The target is a stretch of a reverse transcriptase from Dendrobium, possibly a single domain. The binder is a nanobody (VHH), and both chains are numbered sequentially, without an antibody numbering scheme.

Target sequence: MKPRHILVGDLVLRSIEAAGKGPQQNKLSPLWEGPYLVAAMVKPGTFKLKDAEGKMLPRTWNIENLRKYYQ

Starting binder: EVQLVESGGGQVETGGSLRLSCQASGSTSGILSMAWFRQRPGKEREFVATIYIRVGLTTYGSSVKGRFTISRDNAKSTVYLQMNSLKPEDTAVYYCYANGLIGESWGQGTQVTVSS

A model of the two together, with the target as the first chain:
């Protein structure tokens, strides 16, 4: 197994750009936000996420736009 | 299926402290996070705190950060909410919440009343 594999139950950060926040923010804007809980794998590399309040985010998220949150 | 039972609610004076407990039972091995929510009189249920079981990370609602602490007892599938510096606006029914591989579960709630 590759050490960067994302699994259900992992915590992840998501790309600000992919979340629709865009680079129009000032240069101090964070590139990544989170954490989010990986709630399901829809297909390889594509996940459903939940926020800290347990709410499912409205769309699925591709692994390209996610980074595993390491403690 | 997961059952959640809250305890530790009661009445306390402003500035006091209470510790709530939430004991999970049933299929607890699949729990990924546990949280506290509260519902103040006439208000919608609002987020209080979450703990992510596997990594131990905690997050808090802005109105309670610095005053409340969520923690867990690994051996007992129990989560706590230590509530310090209590204010009348903390008066609410407090609900335990668990999210996991088998879905989500809610407790029935415990009343906390903070008197002036």
């Amino acid at each position: 197994m590759k050490p960067r594999h994302i699994l259900v139950g992992d915590l992840v950060l998501r790309s600000i750009e992919a979340a629709g926040k865009g680079p129009q923010q000032n240069k101090l804007s964070p590139l990544w936000e989170g954490p989010y809980l990986v709630a399901a794998m829809v297909k390889p590399g594509t996940f459903k996420l939940k926020d800290a309040e347990g709410k499912m985010l409205p769309r699925t998220w591709n692994i390209e736009n996610l980074r595993k949150y390491y403690q | 299926e997961v059952q959640l039972v809250e305890s530790g609610g009661g009445q306390v004076e402003t500035g006091g402290s209470l510790r709530l407990s939430c004991q999970a039972s049933g299929s607890t091995s699949g729990i990924l996070s546990m949280a506290w929510f509260r519902q103040r009189p006439g208000k919608e249920r609002e987020f209080v705190a979450t703990i992510y079981i596997r990594v131990g990370l905690t997050t808090y609602g802005s109105s309670v950060k610095g005053r409340f602490t969520i923690s867990r007892d690994n051996a007992k599938s129990t989560v706590y909410l230590q509530m310090n510096s209590l204010k009348p606006e903390d008066t609410a029914v407090y609900y335990c919440y668990a999210n996991g591989l088998i879905g989500e579960s809610w407790g029935q709630g415990t009343q906390v009343t903070v008197s002036s």

The site spans strand residues of the target, including G9, L11, L37 and K50, and loop residues such as V8, P35, A52 and E53. All structures and outcomes here are computed, not measured. Each round changes the parent, meaning the best design so far.

## Round 1: S33V

Problem: Binder S33, in CDR1, only grazes target L37. Suppose S33V is introduced. What happens to binding?

Solution: It would probably weaken, and no reliable pose emerges. Branched valine may crowd a spot that suits a small polar residue. S33 stays.

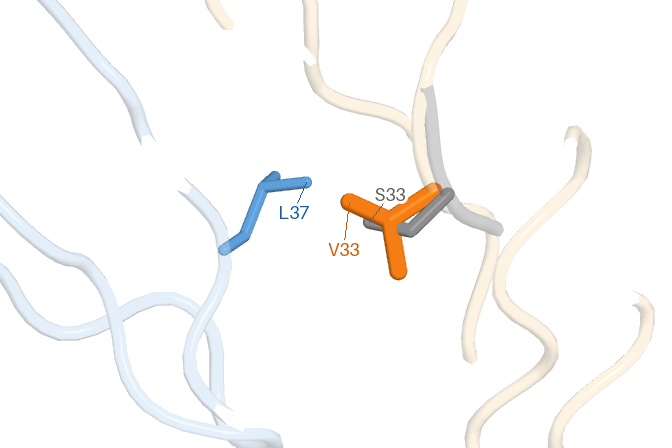
S33V laid onto the parent's pose near target L37, with the old side chain gray, the new one orange and target residues blue. In every panel, a dashed line is a polar contact in that particular model; the discussion ignores those that don't recur across predictions.

## Round 2: T50V and V55H

Problem: In the binder's CDR2, T50 hydrogen-bonds to the backbone of target A52, and V55 rests on target L11 and Q71. Do T50V and V55H together damage binding?

Solution: They don't; predicted binding is stable. V50 only brushes target A52, which binder F47 now packs against, while H55 lies on target D10 and L11. Valine keeps threonine's shape, and the added packing may offset the lost hydrogen bond. Neither change is kept.

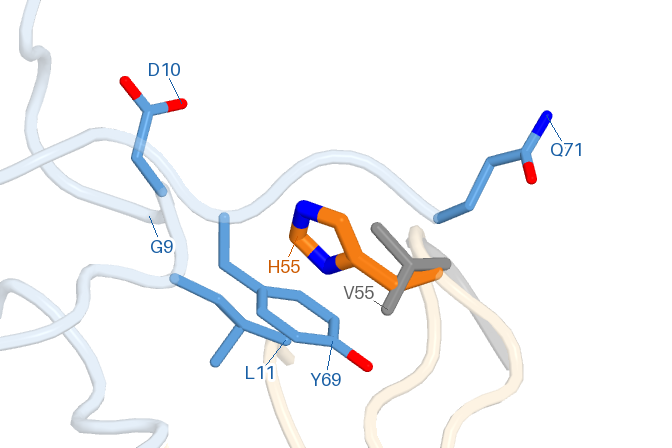
V55H among target G9, D10, L11, Y69 and Q71.

## Round 3: Y52F

Problem: Binder Y52, in CDR2, packs against target L11. How does Y52F stack up against the parent?

Solution: It is predicted to fall behind, with no settled pose. Only the hydroxyl is removed, so that group seems to matter, though the contacts don't show why. Y52 stays.

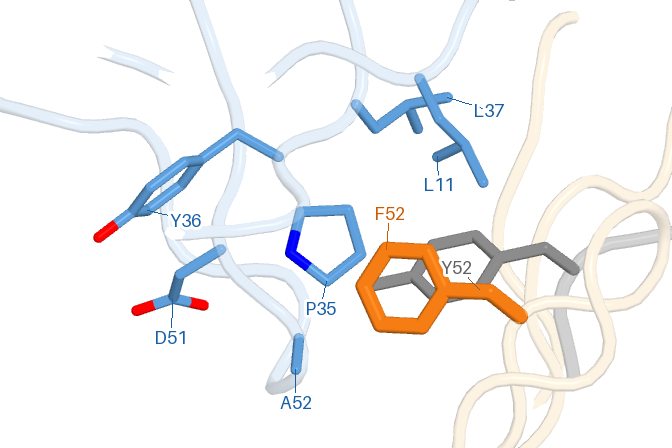
Y52F with target L11, P35, L37, D51 and A52.

## Round 4: V55G

Problem: Binder V55 leans on target L11 and Q71. Briefly, what does V55G do to binding?

Solution: It impairs predicted binding and leaves the pose uncertain. Glycine offers target L11 no side chain and may loosen the loop. The parent stands.

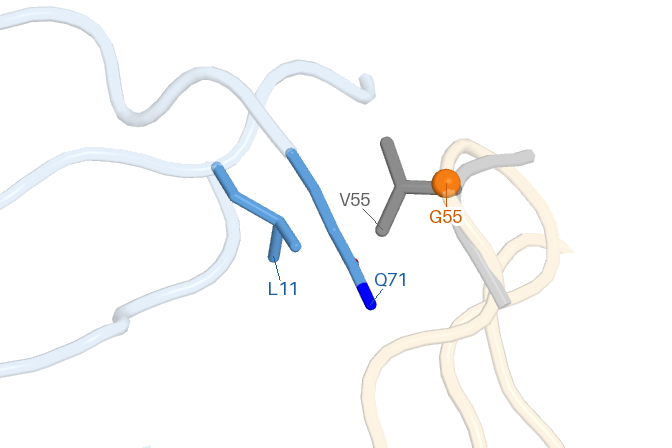
V55G beside target L11 and Q71.

## Round 5: L32V and T50S

Problem: Binder L32, in CDR1, covers target G9 and L37, and binder T50 bonds to the target's A52 backbone. Do L32V and T50S make a better binder?

Solution: No, a worse one is predicted, with no dependable pose. Each change trims a carbon and may loosen the fit, but this round cannot apportion the blame. Both are dropped.

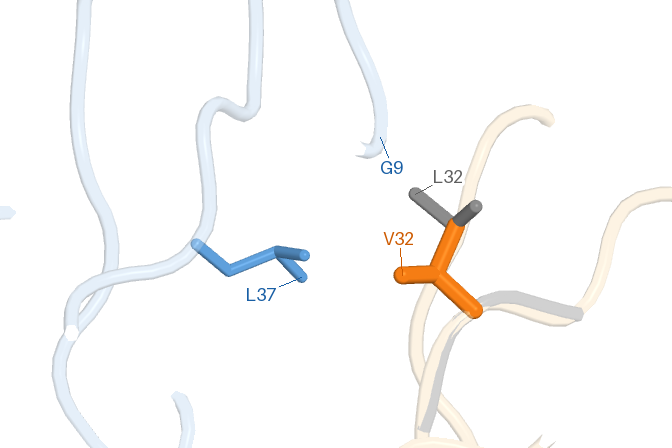
L32V laid onto the parent's pose near target G9 and L37.

## Round 6: Y52M

Problem: Suppose Y52M replaces the binder ring that sits on target L11. What happens to binding?

Solution: It would likely weaken, and the binder finds no convincing placement. Flexible methionine is hydrophobic, but that seems a poor substitute for a rigid ring with a polar tip. Y52 remains.

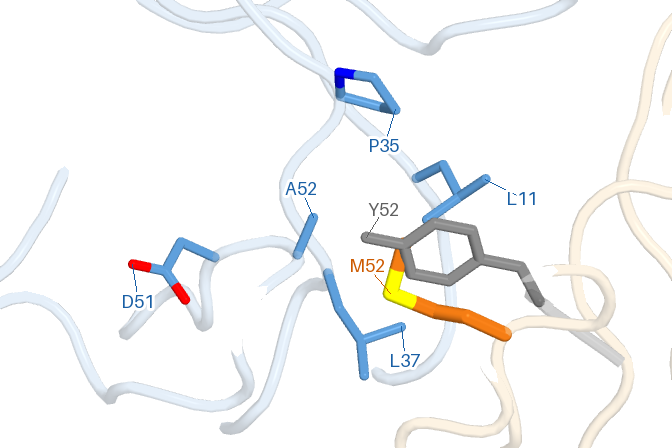
Y52M with target L11, P35, L37, D51 and A52.

## Round 7: T59S

Problem: Binder T59, in CDR2, makes glancing contact with target A52. Assess whether T59S damages binding.

Solution: It does; predicted binding suffers, and the pose is unresolved. Threonine's methyl group may supply useful nonpolar contact, however light. The change is dropped.

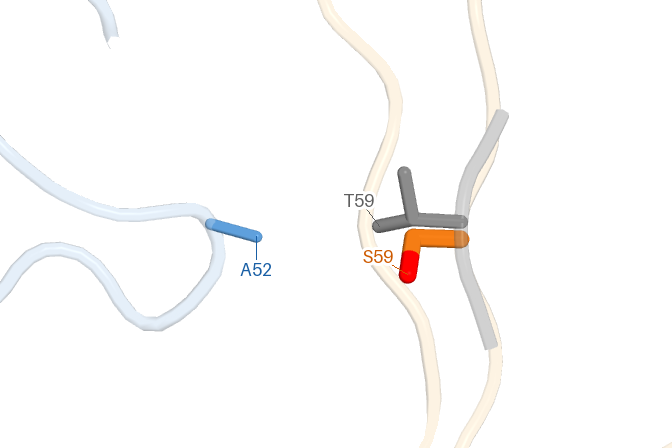
T59S beside target A52.

## Round 8: Y52L

Problem: Y52L puts a branched aliphatic group where the binder's tyrosine meets target L11. How does it compare with the parent?

Solution: It is predicted to trail, without a trustworthy pose. Leucine lacks tyrosine's reach and hydroxyl, which suggests that this position needs more than hydrophobicity. The parent is unchanged.

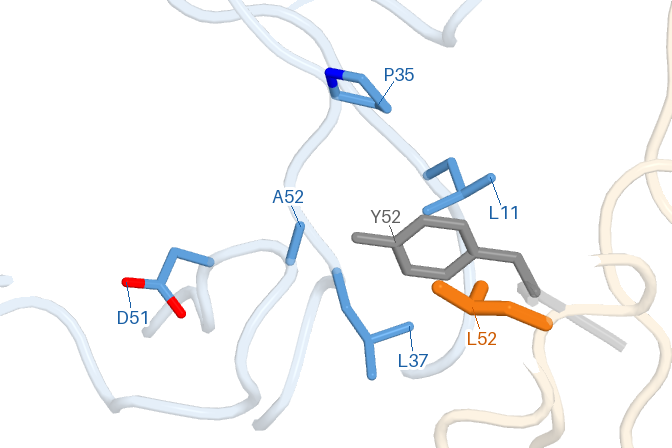
Y52L with target L11, P35, L37, D51 and A52.

## Round 9: L101Y

Problem: Binder L101, in CDR3, packs against target V8. In brief, how does L101Y affect binding?

Solution: It is expected to impair it, and no firm pose appears. The large ring may be hard to accommodate beside this target loop. L101 stays.

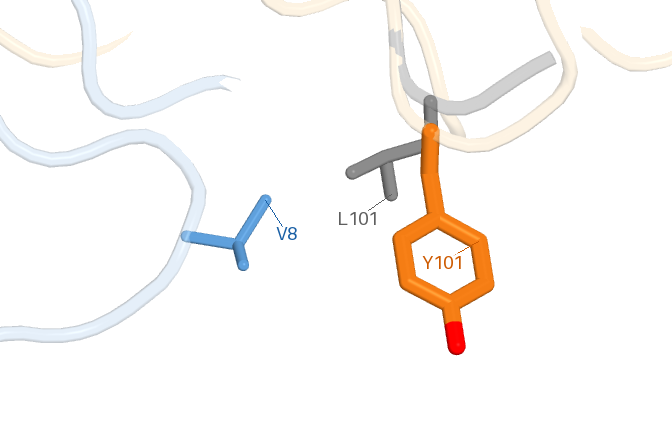
L101Y beside target V8.

## Round 10: T59I

Problem: Binder T59 just skims target A52. Does T59I make this a better binder?

Solution: Yes, a far better one by prediction. I59 packs properly against target A52. Isoleucine keeps threonine's branching but replaces the hydroxyl with more hydrocarbon, which probably suits alanine's methyl group. This variant becomes the parent.

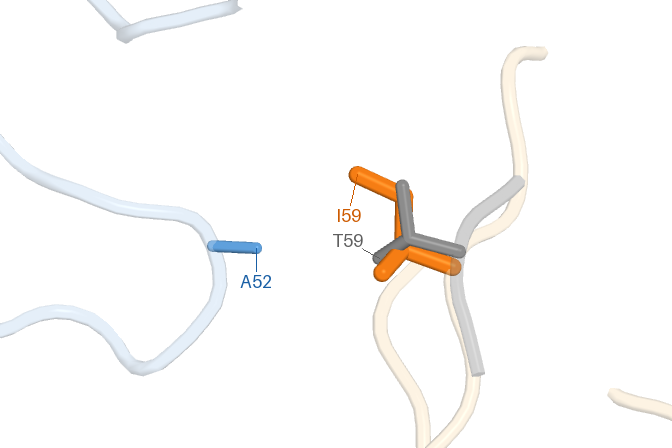
T59I beside target A52.

## Round 11: T50S

Problem: Binder T50 hydrogen-bonds to the backbone of target A52. Suppose T50S is introduced alone. What happens to binding?

Solution: It would probably weaken sharply, with no reliable pose. Serine keeps the hydroxyl, whereas valine, tolerated alongside V55H, keeps the shape. Compact branching may therefore count for more than the hydrogen bond. T50 stays.

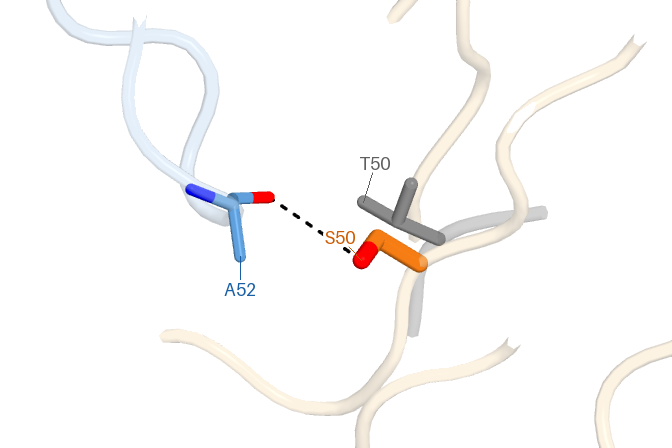
T50S beside target A52.

## Round 12: N99Y

Problem: Binder N99, in CDR3, both packs against and hydrogen-bonds to target K50. Assess whether N99Y damages binding.

Solution: It doesn't; predicted binding improves. Y99 gives up the hydrogen bond but spreads across target L37, A39 and K50, and binder F47 gains contact with target A52. A broad ring plausibly suits this nonpolar patch, which includes lysine's hydrocarbon stem. N99Y joins T59I in the parent.

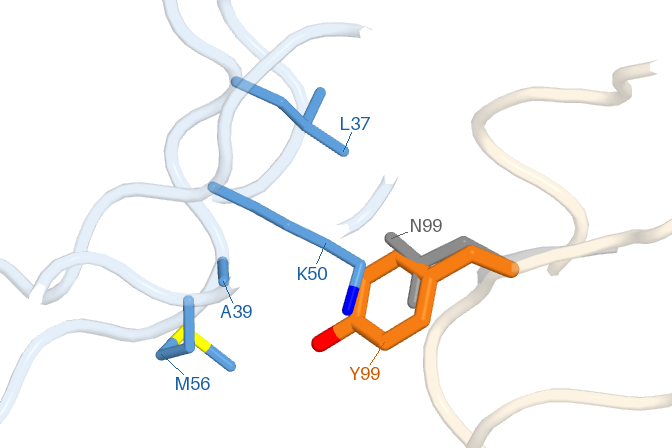
N99Y with target L37, A39, K50 and M56.

## Round 13: Y99L

Problem: Binder Y99 now covers target L37, A39 and K50. How does Y99L stack up against the parent?

Solution: It is predicted to lag. L99 holds target L37 and K50 but misses A39. Binder Y97 picks up target G54, yet binder Y52 loses target L37, binder L57 loses target L11, and binder R54 loses its hydrogen bond to the target's V8 backbone. The smaller side chain may let the whole binder shift. Y99 is retained.

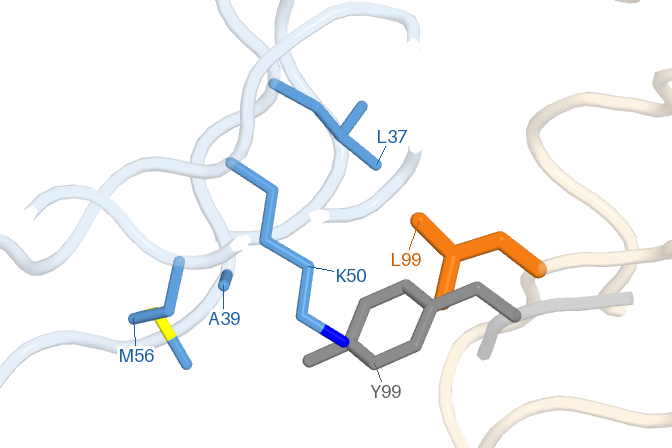
Y99L with target L37, A39, K50 and M56.

## Round 14: Y52R and Y97E

Problem: In this parent, binder Y52 packs on target L11, L37 and A52, while Y97 in CDR3 grazes target K50 and G54. Briefly, what do Y52R and Y97E do to binding?

Solution: They greatly impair predicted binding, leaving no settled pose. Arginine brings charge among nonpolar residues, a likely cost, though the effect of E97 cannot be separated out. Neither is kept.

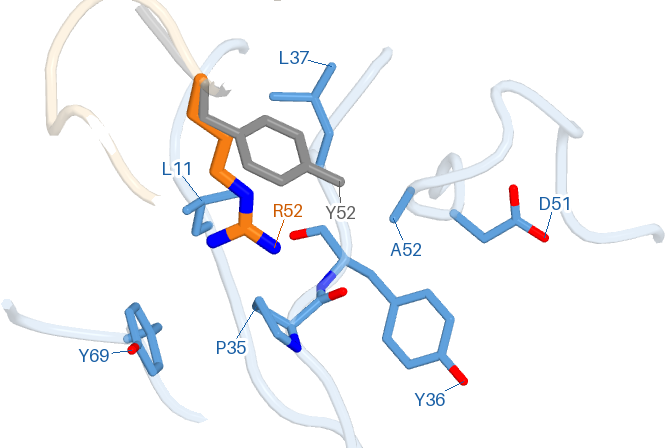
Y52R laid onto the parent's pose near target L11, P35, L37 and A52.

## Round 15: L101Q

Problem: Binder L101 now only brushes target V8. Does L101Q make a better binder?

Solution: No, it is predicted to be about the same. Q101 has no lasting contact with the target. The position seems peripheral in this parent, and flexible glutamine may avoid the crowding suspected for tyrosine. L101 stays.

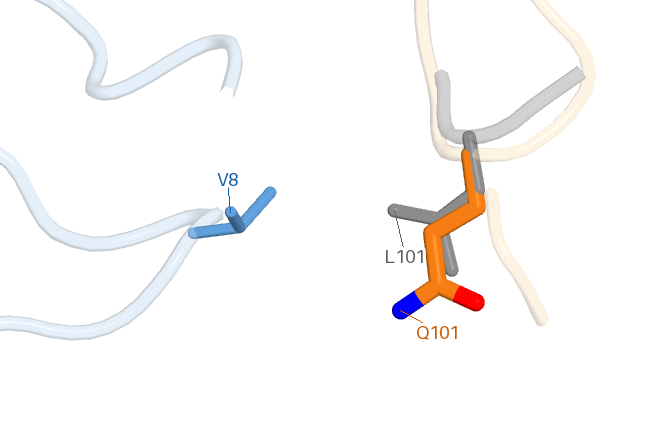
L101Q near target V8.

## Round 16: Y52I

Problem: Suppose Y52I replaces the binder ring lying against target L11, L37 and A52. What happens to binding?

Solution: It would likely weaken a great deal, with no dependable pose. Short, branched isoleucine probably cannot fill tyrosine's space, and like the other replacements it lacks the hydroxyl. The parent stands.

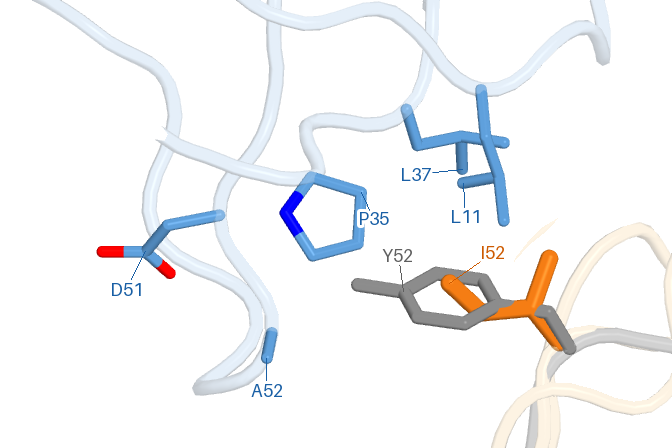
Y52I laid onto the parent's pose near target L11, P35, L37 and A52.

## Round 17: T50L and L57H

Problem: Binder T50 bonds to the target's A52 backbone, and L57 in CDR2 nestles against target L11, P35 and Y69. Assess whether T50L with L57H damages binding.

Solution: It does; predicted binding suffers badly, and the pose is unresolved. Leucine may be too bulky at 50, or histidine too polar at 57, or both. The pair is dropped.

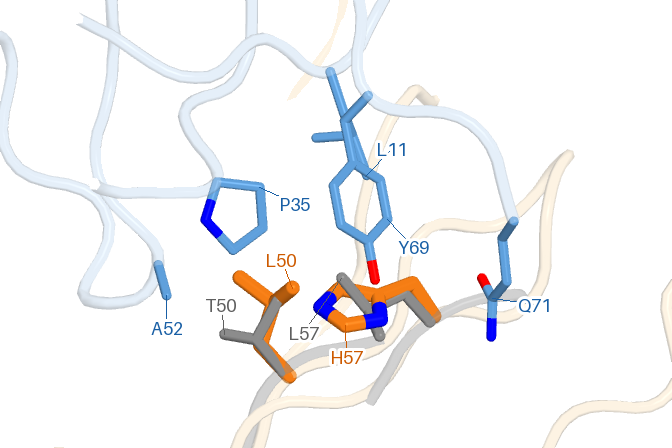
L57H and T50L laid onto the parent's pose near target L11, P35, A52 and Y69.

## Round 18: V55R

Problem: Binder V55 rests on target L11. How does V55R compare with the parent?

Solution: It is predicted to fall far behind, with no convincing pose. Histidine was tolerated here alongside T50V, so the trouble may be arginine's length or charge, and not polarity as such. The change is discarded.

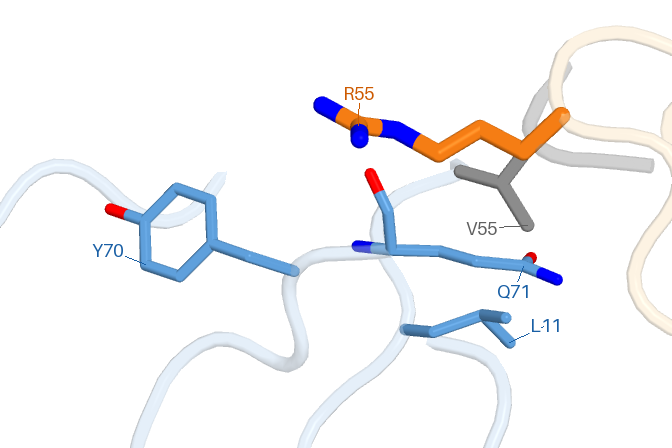
V55R laid onto the parent's pose near target L11, Y70 and Q71.

## Round 19: V55Q and Y99F

Problem: Binder V55 touches target L11, and binder Y99 covers target L37, A39 and K50. In brief, what do V55Q and Y99F do to binding?

Solution: They improve predicted binding. Q55 keeps target L11 and adds a hydrogen bond to the target's G9 backbone, while F99 covers the same patch as tyrosine. Target K50 gains packing from binder Y97 and a salt bridge with binder E104, although binder Y52 loses target A52. The new polar contacts may explain the gain, but neither change can be credited alone. Both are kept.

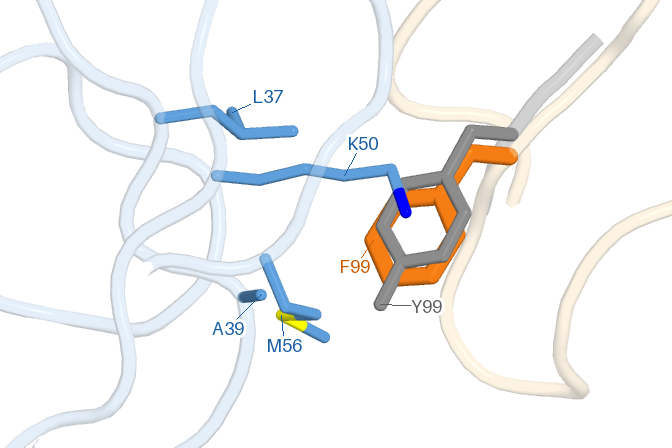
Y99F with target L37, A39, K50 and M56.

## What this target wants

The best design carries V55Q, T59I and N99F relative to the start. It is predicted to bind far better, with a confidently modelled interface.

Final binder: EVQLVESGGGQVETGGSLRLSCQASGSTSGILSMAWFRQRPGKEREFVATIYIRQGLTIYGSSVKGRFTISRDNAKSTVYLQMNSLKPEDTAVYYCYAFGLIGESWGQGTQVTVSS

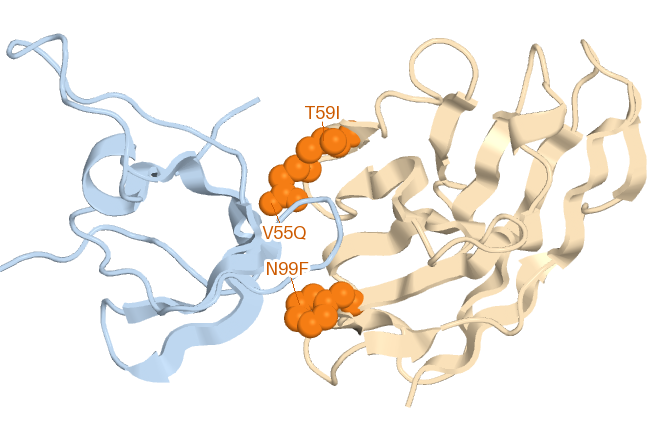
The final complex, with the target pale blue, the binder pale orange and side chains that differ from the start as orange spheres.

The predictions favor hydrophobic cover for the target's nonpolar surface. Binder position 59 wants a branched nonpolar side chain against target P35 and A52; isoleucine gives the largest gain. Position 99 wants an aromatic ring across target L37, A39 and K50. Position 52 favors tyrosine on target L11 and L37, with even phenylalanine falling short, and position 50 favors threonine's compact shape beside target A52. Binder L32 on target G9 and L37, L57 on target L11, P35, Y69 and Q71, and framework F37 and F47 on target E53 complete the packing, though none is tested alone.

Polar contacts accompany this packing in the model. Binder R54 and Q55 bond to the target backbone at V8 and G9, and binder Y97 and E104 engage target K50.

In the binder, the predictions argue against replacing Y52, shrinking positions 50, 59 or 99, putting glycine or arginine at 55, and adding bulk with valine at 33 or tyrosine at 101.